# Reading a minibinder interface on ubiquitinyl hydrolase 1

A loop phenylalanine, with several binder side chains gathered around its ring, marks this site on ubiquitinyl hydrolase 1 from flowering plants (Mesangiospermae). A 63-residue minibinder meets the site with two helices. All structures and binding effects here, however plausible, are computed rather than measured.

Target sequence: MFPGLIHTSRHIVMPPWIIIVFMTDAYGLFEVRVSGDGNCQFRALSDQLYRSPEYHKHVRKEIVKQLKACNSLYEGHVPMKYKHYCKKMKKSGEWGDHVTLQAAADKFAAKICLLTSFRDTCFVEIVPQYQAPQRELWLSFWSEIHYNSLYDARDLPSKYKPRKKHWLF

Starting binder: MSERERKALHYLKLAHLELEHIIQQYERIEAGEKTAASEEHLKDAKERFIHYLRRAIEILEEE

The predicted pose of the binder on its target:
Amino acid sequence: MFPGLIHTSRHIVMPPWIIIVFMTDAYGLFEVRVSGDGNCQFRALSDQLYRSPEYHKHVRKEIVKQLKACNSLYEGHVPMKYKHYCKKMKKSGEWGDHVTLQAAADKFAAKICLLTSFRDTCFVEIVPQYQAPQRELWLSFWSEIHYNSLYDARDLPSKYKPRKKHWLF
Amino acid sequence: MSERERKALHYLKLAHLELEHIIQQYERIEAGEKTAASEEHLKDAKERFIHYLRRAIEILEEE
């Protein structure tokens, strides 16, 4: 191992948080953080769909309905028996994956725009497979399979805006 | 590009995403940030990675 290679590696490799910070700034986005548990993908989707992460159980349920109703669209993307996957994904705390994102895009007729901490694929679009997208959902994905909700900073929902001074007179 | 090639490329792109996930998980482990959940996620990512590679190979080997 070359000492100089280690040194130059630091100049080439950015930490994951820097990648997402650069991308959110470049797109003029504000990140709304959701709880970092096994429901975070569904919390982030809930926030984008309903402006609150609290409906994540409903979002998971609807996604699982989509997985069951249109199994031929997803079955080839799952490395286990498909009925096992659907049963597993019904459980609270089970981490969402790329298949659940595709099912969400299909179910909600939404294009999902994903800003990632990945060096080669920092931006991913997931489009509905059988209908035109009716809306866009913006999520960030951190390397630990942690998802957050993203908004245009100029159009941030009022519940997330900094508190105004009138409350502190 | 042929339909077969397009279908294989789809799975190769998914495999690439899983590879990026695997690499970043190993980087976090080397940094001392390993957890029980991160071990399970790494195992799942490896399984998906292998699955997508197999799917791509199967498609490319069809006549």
């Amino acid at each position: 191992m070359f000492p100089g290679l280690i040194h130059t590696s630091r100049h080439i490799v950015m930490p994951p948080w820097i990648i997402i910070v650069f991308m959110t700034d470049a797109y003029g986005l504000f990140e709304v953080r959701v709880s970092g548990d096994g429901n975070c993908q569904f919390r982030a989707l809930s926030d984008q769909l309903y402006r609150s992460p609290e409906y994540h159980k409903h979002v998971r349920k609807e996604i699982v309905k989509q997985l069951k109703a249109c199994n031929s669209l997803y079955e080839g993307h799952v490395p286990m028996k498909y009925k096992h996957y659907c049963k597993k994904m019904k459980k609270s705390g089970e981490w969402g994956d790329h298949v659940t994102l595709q099912a969400a895009a299909d179910k909600f007729a939404a294009k999902i725009c994903l800003l990632t901490s990945f060096r080669d694929t920092c931006f991913v679009e997931i489009v509905p497979q059988y209908q035109a997208p009716q809306r866009e959902l913006w999520l960030s994905f951190w390397s630990e399979i942690h998802y957050n909700s993203l908004y245009d900073a100029r159009d941030l929902p009022s519940k997330y805006k900094p508190r105004k001074k009138h409350w502190l007179f | 590009m042929s339909e077969r090639e397009r279908k294989a490329l789809h799975y190769l792109k998914l495999a690439h995403l899983e590879l990026e996930h695997i690499i970043q998980q190993y980087e976090r482990i080397e940094a001392g940030e390993k957890t029980a959940a991160s071990e399970e996620h790494l195992k799942d990512a490896k399984e998906r990675f292998i699955h997508y590679l197999r799917r791509a190979i199967e498609i490319l080997e069809e006549e």

Each step makes replacements in the baseline, the best binder so far.

## Glu20→Trp and Arg28→Glu

How do Glu20→Trp and Arg28→Glu affect the thermodynamic favourability of binding? It is predicted to fall sharply.

On the binder's first helix, Glu20 hydrogen-bonds to the target's loop backbone at Arg119, Asp120 and Thr121, while Arg28 forms a salt bridge with target Glu144. The variant has no reliable pose. Tryptophan cannot accept those hydrogen bonds, and Glu28 may repel Glu144, but their effects cannot be separated. The baseline stays.

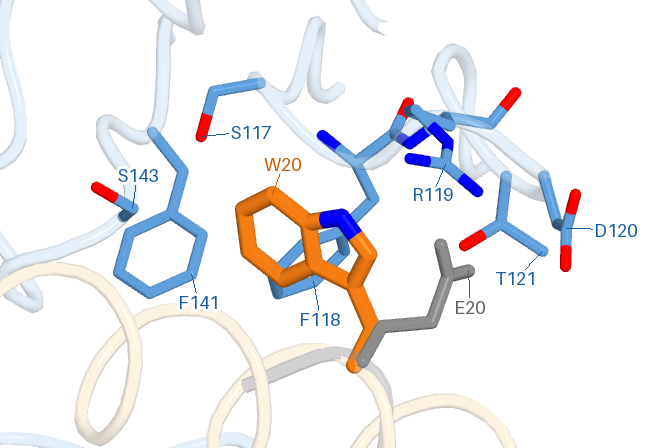
Glu20→Trp laid onto the baseline pose near target Phe118 to Thr121, with the old side chain gray, the new one orange and target residues blue. Dashes in these pictures mark polar contacts in a single prediction; the discussion ignores those that don't recur across predictions.

## Gln25→Val

If Gln25→Val is made, does binding suffer? No, predicted binding improves.

On the first helix, Gln25 only grazes target Ser143 and Glu144, and valine just brushes Glu144. These contacts do not explain the gain. Val25 joins the baseline.

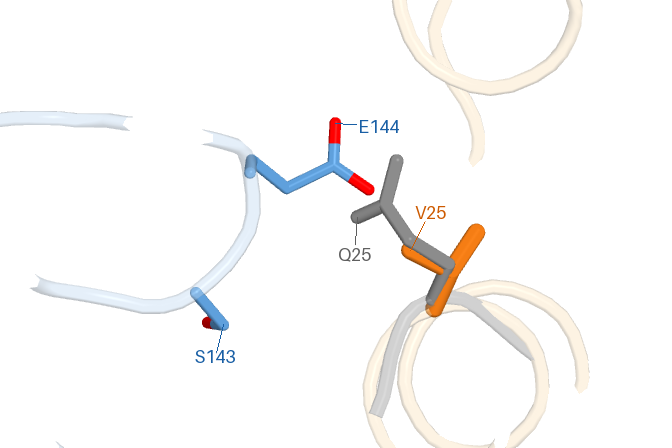
Gln25→Val beside target Ser143 and Glu144.

## Glu20→Tyr and Ala37→His

Do Glu20→Tyr and Ala37→His make the design bind any differently from the baseline? Yes, it is expected to bind far more weakly.

Ala37, on the second helix, hardly reaches target Glu144, whereas binder Glu20 holds the loop around target Asp120. Tyrosine probably cannot reproduce that carboxylate's hydrogen bonds, though histidine may also interfere. No trustworthy complex emerges, and both replacements are dropped.

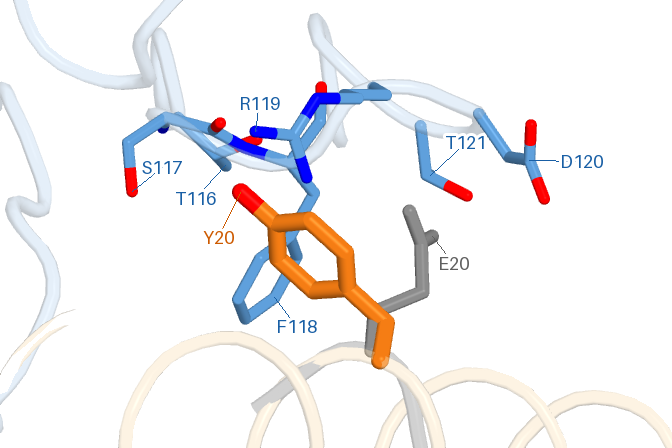
Glu20→Tyr overlaid on the baseline pose beside target Thr116 to Thr121.

## Tyr52→His

What does Tyr52→His do to the favourability of binding? The computed favourability drops steeply.

Tyr52, on the second helix, rests against target His77. With histidine, the binder cannot be placed confidently. The smaller, more polar ring may cover His77 poorly or give the binder's own fold less support. Tyr52 stays.

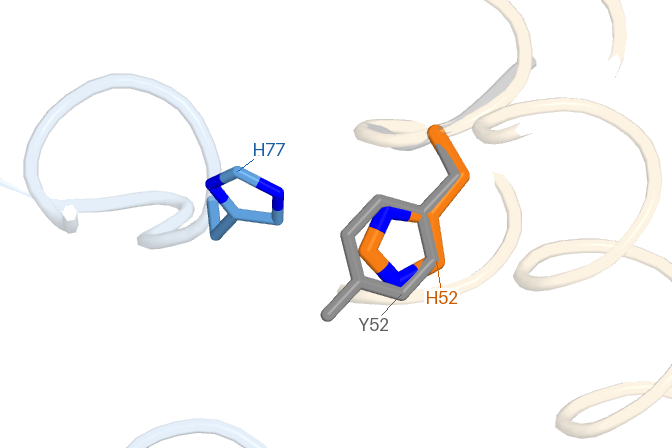
Tyr52→His overlaid on the baseline pose beside target His77.

## Leu14→Lys

Would binding suffer with Leu14→Lys? Yes, it is predicted to suffer badly.

Leu14 presses a branched, nonpolar side chain from the first helix against target His98. Lysine probably brings a charge where it is costly to shed water, although there is no dependable pose to inspect. The baseline keeps leucine.

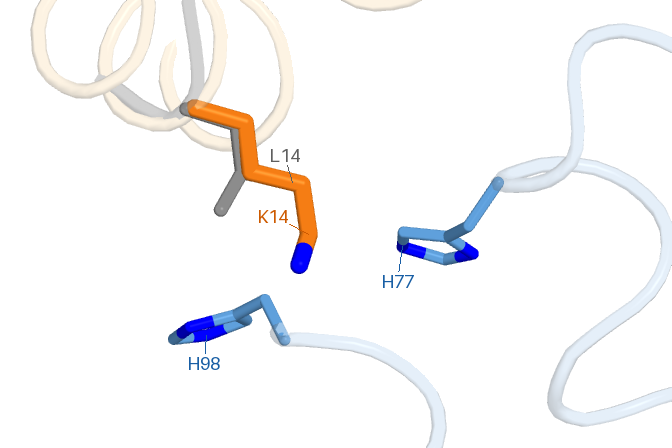
Leu14→Lys overlaid on the baseline pose near target His77 and His98.

## Glu20→Pro and His51→Arg

Do Glu20→Pro and His51→Arg change how tightly the design binds? Yes, modelled binding is much weaker.

His51, on the second helix, hydrogen-bonds to the backbone of target Gly76 and lies against His77, Val78 and Pro79. A long, charged arginine may fit there poorly. Proline removes binder Glu20's loop-binding carboxylate and tends to disrupt helices. Either could explain why no convincing pose is found, and neither is kept.

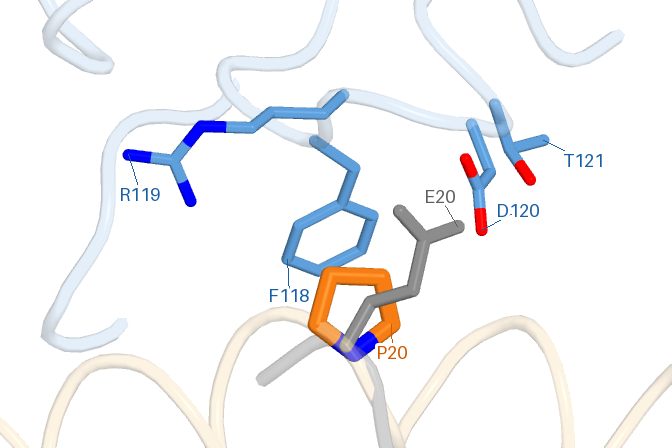
Glu20→Pro overlaid on the baseline pose beside target Phe118 to Thr121.

## Arg28→Ala and Ala37→Leu

How does the favourability of binding respond to Arg28→Ala and Ala37→Leu? It goes far down in the prediction.

Both positions face target Glu144, which Arg28 pairs with and Ala37 only skims. Alanine at 28 offers little packing surface, while leucine at 37 may crowd the target loop. The variant's placement is too uncertain to tell, and the baseline is unchanged.

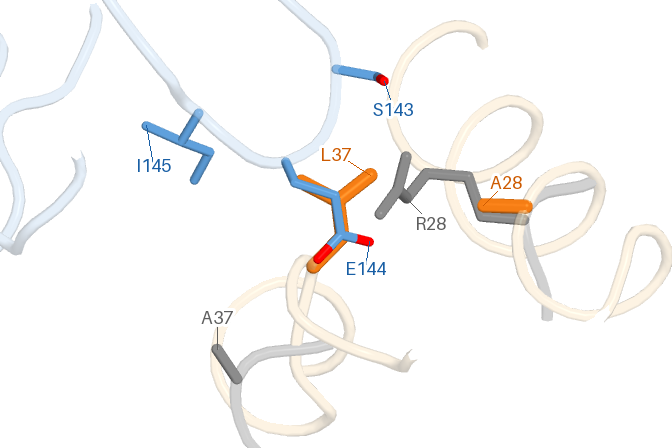
Arg28→Ala and Ala37→Leu overlaid on the baseline pose near target Ser143, Glu144 and Ile145.

## Arg28→Tyr and His51→Met

If Arg28→Tyr and His51→Met are made, is binding harmed? Yes, the expected loss is large.

Methionine cannot repeat binder His51's hydrogen bond to target Gly76, and a rigid tyrosine may sit less easily against target Glu144 than flexible arginine does. Without a credible pose, both remain inferences. The pair is set aside.

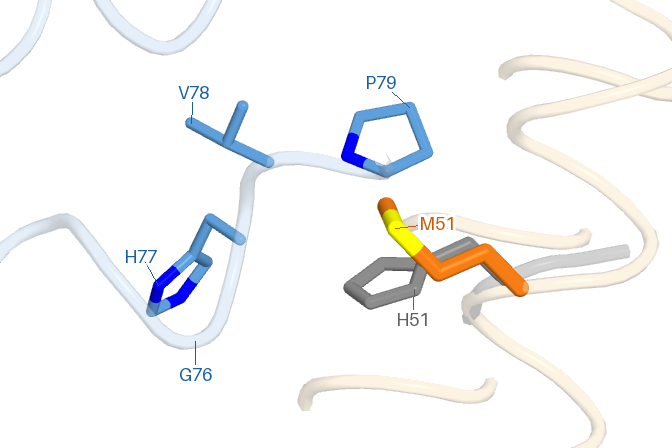
His51→Met overlaid on the baseline pose beside target Gly76 to Pro79.

## Tyr11→Phe and His41→Gln

Would Tyr11→Phe and His41→Gln leave binding any different from the baseline? No, it is predicted to be essentially the same.

On the first helix, Phe11 meets target His77 as tyrosine does, suggesting that the hydroxyl is dispensable. On the second, Gln41 keeps histidine's contact with target Ile145 but loses the one with Trp95. The pair is tolerated but not carried forward.

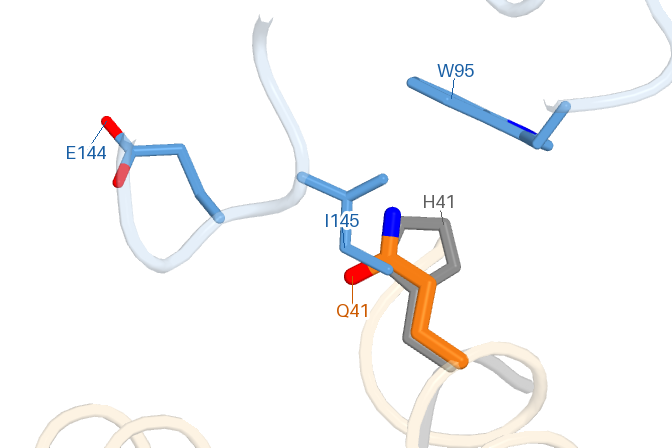
His41→Gln near target Trp95, Glu144 and Ile145.

## Glu20→Ile and His41→Ile

How is the favourability of binding affected by Glu20→Ile and His41→Ile? It is computed to decline greatly.

Isoleucine's side chain cannot make binder Glu20's hydrogen bonds to the target loop, and it lacks the flat ring that binder His41 sets against target Trp95 and Ile145. Either loss could matter. The bound arrangement is unresolved, and the baseline stands.

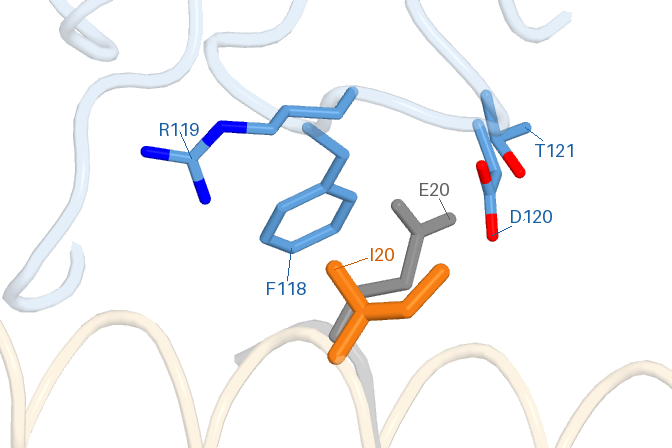
Glu20→Ile overlaid on the baseline pose beside target Phe118 to Thr121.

## Ala37→Arg and Glu47→Val

Does binding suffer with Ala37→Arg and Glu47→Val? No, it is expected to improve.

Both original second-helix residues make only glancing contact. Arg37 now reaches target Trp95, and Val47 settles against target Pro79, which binder Arg48 no longer contacts. Arginine suits aromatic surfaces and valine suits proline's nonpolar ring, so either may contribute. Both enter the baseline.

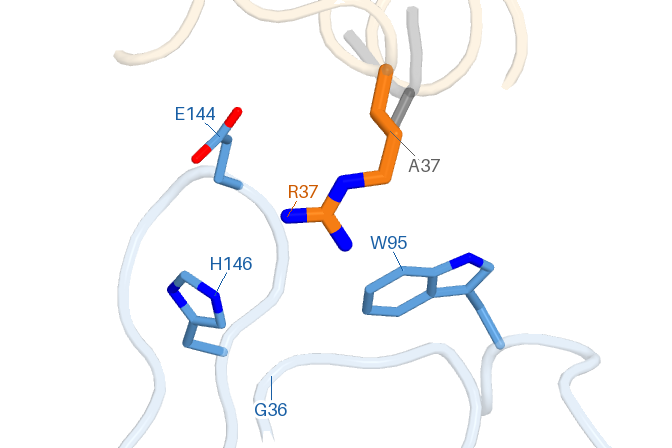
Ala37→Arg near target Trp95, Glu144 and His146.

## His21→Tyr

Does His21→Tyr make the design bind any differently? Yes, more weakly, according to the prediction.

Both rings reach from the first helix to target Phe118 and Ile145. However, binder Thr35, in the connecting loop, loses a hydrogen bond to target Glu144, so the larger ring may shift the neighbouring interface. His21 stays.

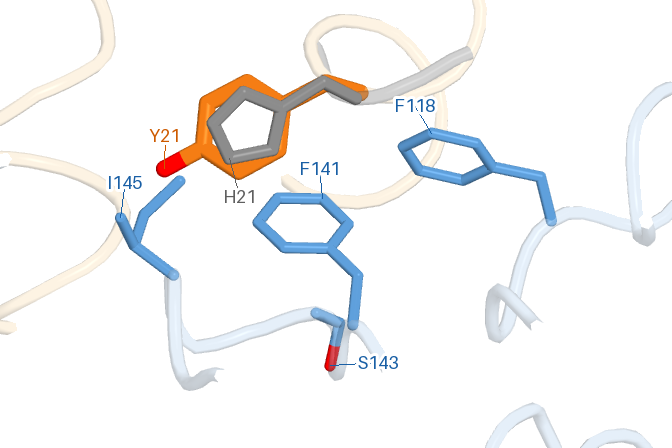
His21→Tyr among target Phe118, Phe141, Ser143 and Ile145.

## Arg28→Gln and Arg55→His

What happens to the favourability of binding with Arg28→Gln and Arg55→His? The modelled favourability goes down.

Gln28 trades packing and a salt bridge with target Glu144 for a hydrogen bond to Ser143. On the second helix, His55 bonds to the backbone of target Gly76, which Arg55 scarcely touches.

Elsewhere, binder His41 and Tyr52 gain hydrogen bonds, but His41 leaves target Trp95 and binder His16 loses its hold on target Asp120. The losses apparently outweigh the new bonds, and neither replacement is kept.

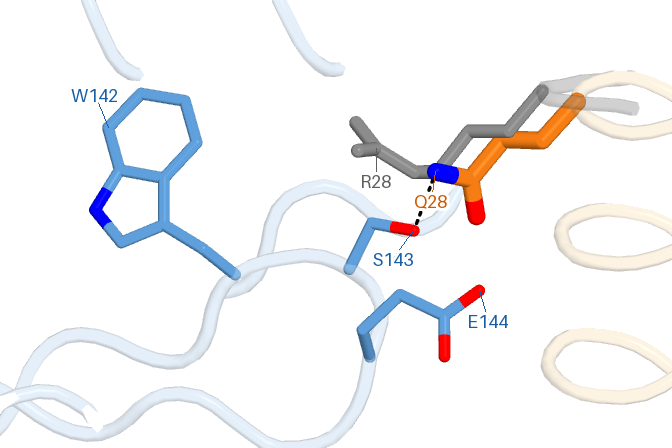
Arg28→Gln beside target Trp142, Ser143 and Glu144.

## Tyr11→Phe and Arg28→Met

Would Tyr11→Phe and Arg28→Met hurt binding? No, predicted binding strengthens.

Phe11 preserves tyrosine's packing against target Gly76 and His77. Met28 gives up the salt bridge but lies against target Pro16 and Ser143 as well as Glu144. Binder His21 gains a hydrogen bond to the Glu144 backbone, and binder Gln24 gains one to Ser143. Flexible, nonpolar packing may compensate for the lost charge pair, though neither replacement is tested alone. Both are carried forward.

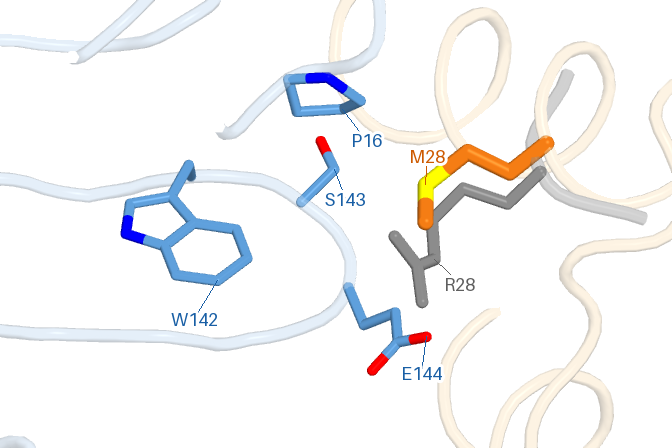
Arg28→Met near target Pro16, Trp142, Ser143 and Glu144.

## His51→Leu and Arg55→Ser

Do His51→Leu and Arg55→Ser alter binding relative to the baseline? Yes, computed binding is far weaker.

In this baseline, His51 and Arg55 both hydrogen-bond to the backbone of target Gly76. Leucine's side chain cannot do so, and serine may be too short. No secure pose results, and the baseline holds.

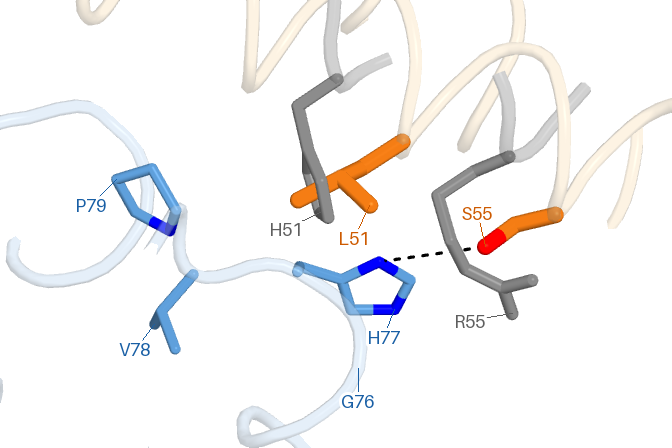
His51→Leu and Arg55→Ser near target Gly76 to Pro79.

## Glu20→Asp and Gln24→Asp

How do Glu20→Asp and Gln24→Asp affect the favourability of binding? It is predicted to fall a long way.

Asp20 still bonds to target Thr121 but loses the backbone bonds to Arg119 and Asp120, while staying near Asp120's negative charge. A helical turn away, binder Asp24 keeps contact with target Phe118 and Ser143 but loses Ser117. Binder Leu17 also parts from target Thr121 and Val124, and binder His21 loses its bond to target Glu144. The shorter side chains probably lack the necessary reach, and neither is kept.

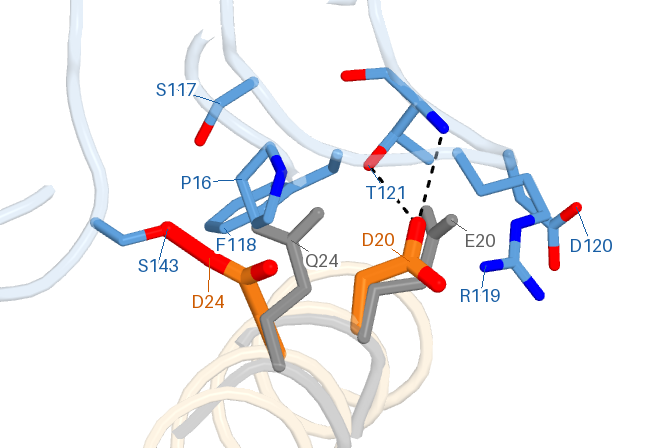
Glu20→Asp and Gln24→Asp near target Ser117 to Thr121 and Ser143.

## The resulting design

The best design carries Tyr11→Phe, Gln25→Val, Arg28→Met, Ala37→Arg and Glu47→Val. Its interface is confidently modelled, and it is predicted to bind far better than the start.

Final sequence: MSERERKALHFLKLAHLELEHIIQVYEMIEAGEKTARSEEHLKDAKVRFIHYLRRAIEILEEE

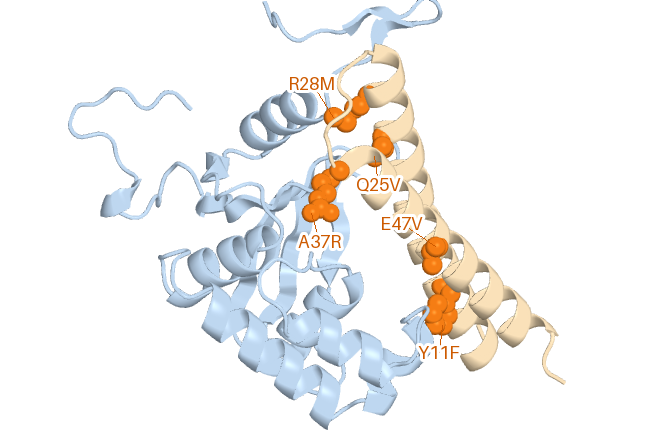
The whole final complex, with the target pale blue, the binder pale orange and side chains that differ from the start as orange spheres.

## What this target wants from a binder

On the binder's first helix, the predictions favour glutamate at 20 and glutamine at 24, long enough to hydrogen-bond along the target's Ser117 to Thr121 loop, with binder Leu17 and His21 against target Phe118. Every variant lacking Glu20 fares far worse, though each carries a second replacement. Position 14 favours nonpolar leucine against target His98, and position 11 accepts phenylalanine or tyrosine.

On the second helix, they favour His51 and Tyr52, rings that can both pack and hydrogen-bond, near the target's Gly76 to Pro79 stretch. The evidence for His51 also comes only from paired replacements.

Around this core, the predictions favour Val25, Met28 together with Phe11, and Arg37 together with Val47; a salt bridge to target Glu144 is not required. They disfavour lysine at 14, tyrosine at 21, histidine at 52, and combinations that remove the hydrogen bonds from positions 20 or 51 to the target's backbone.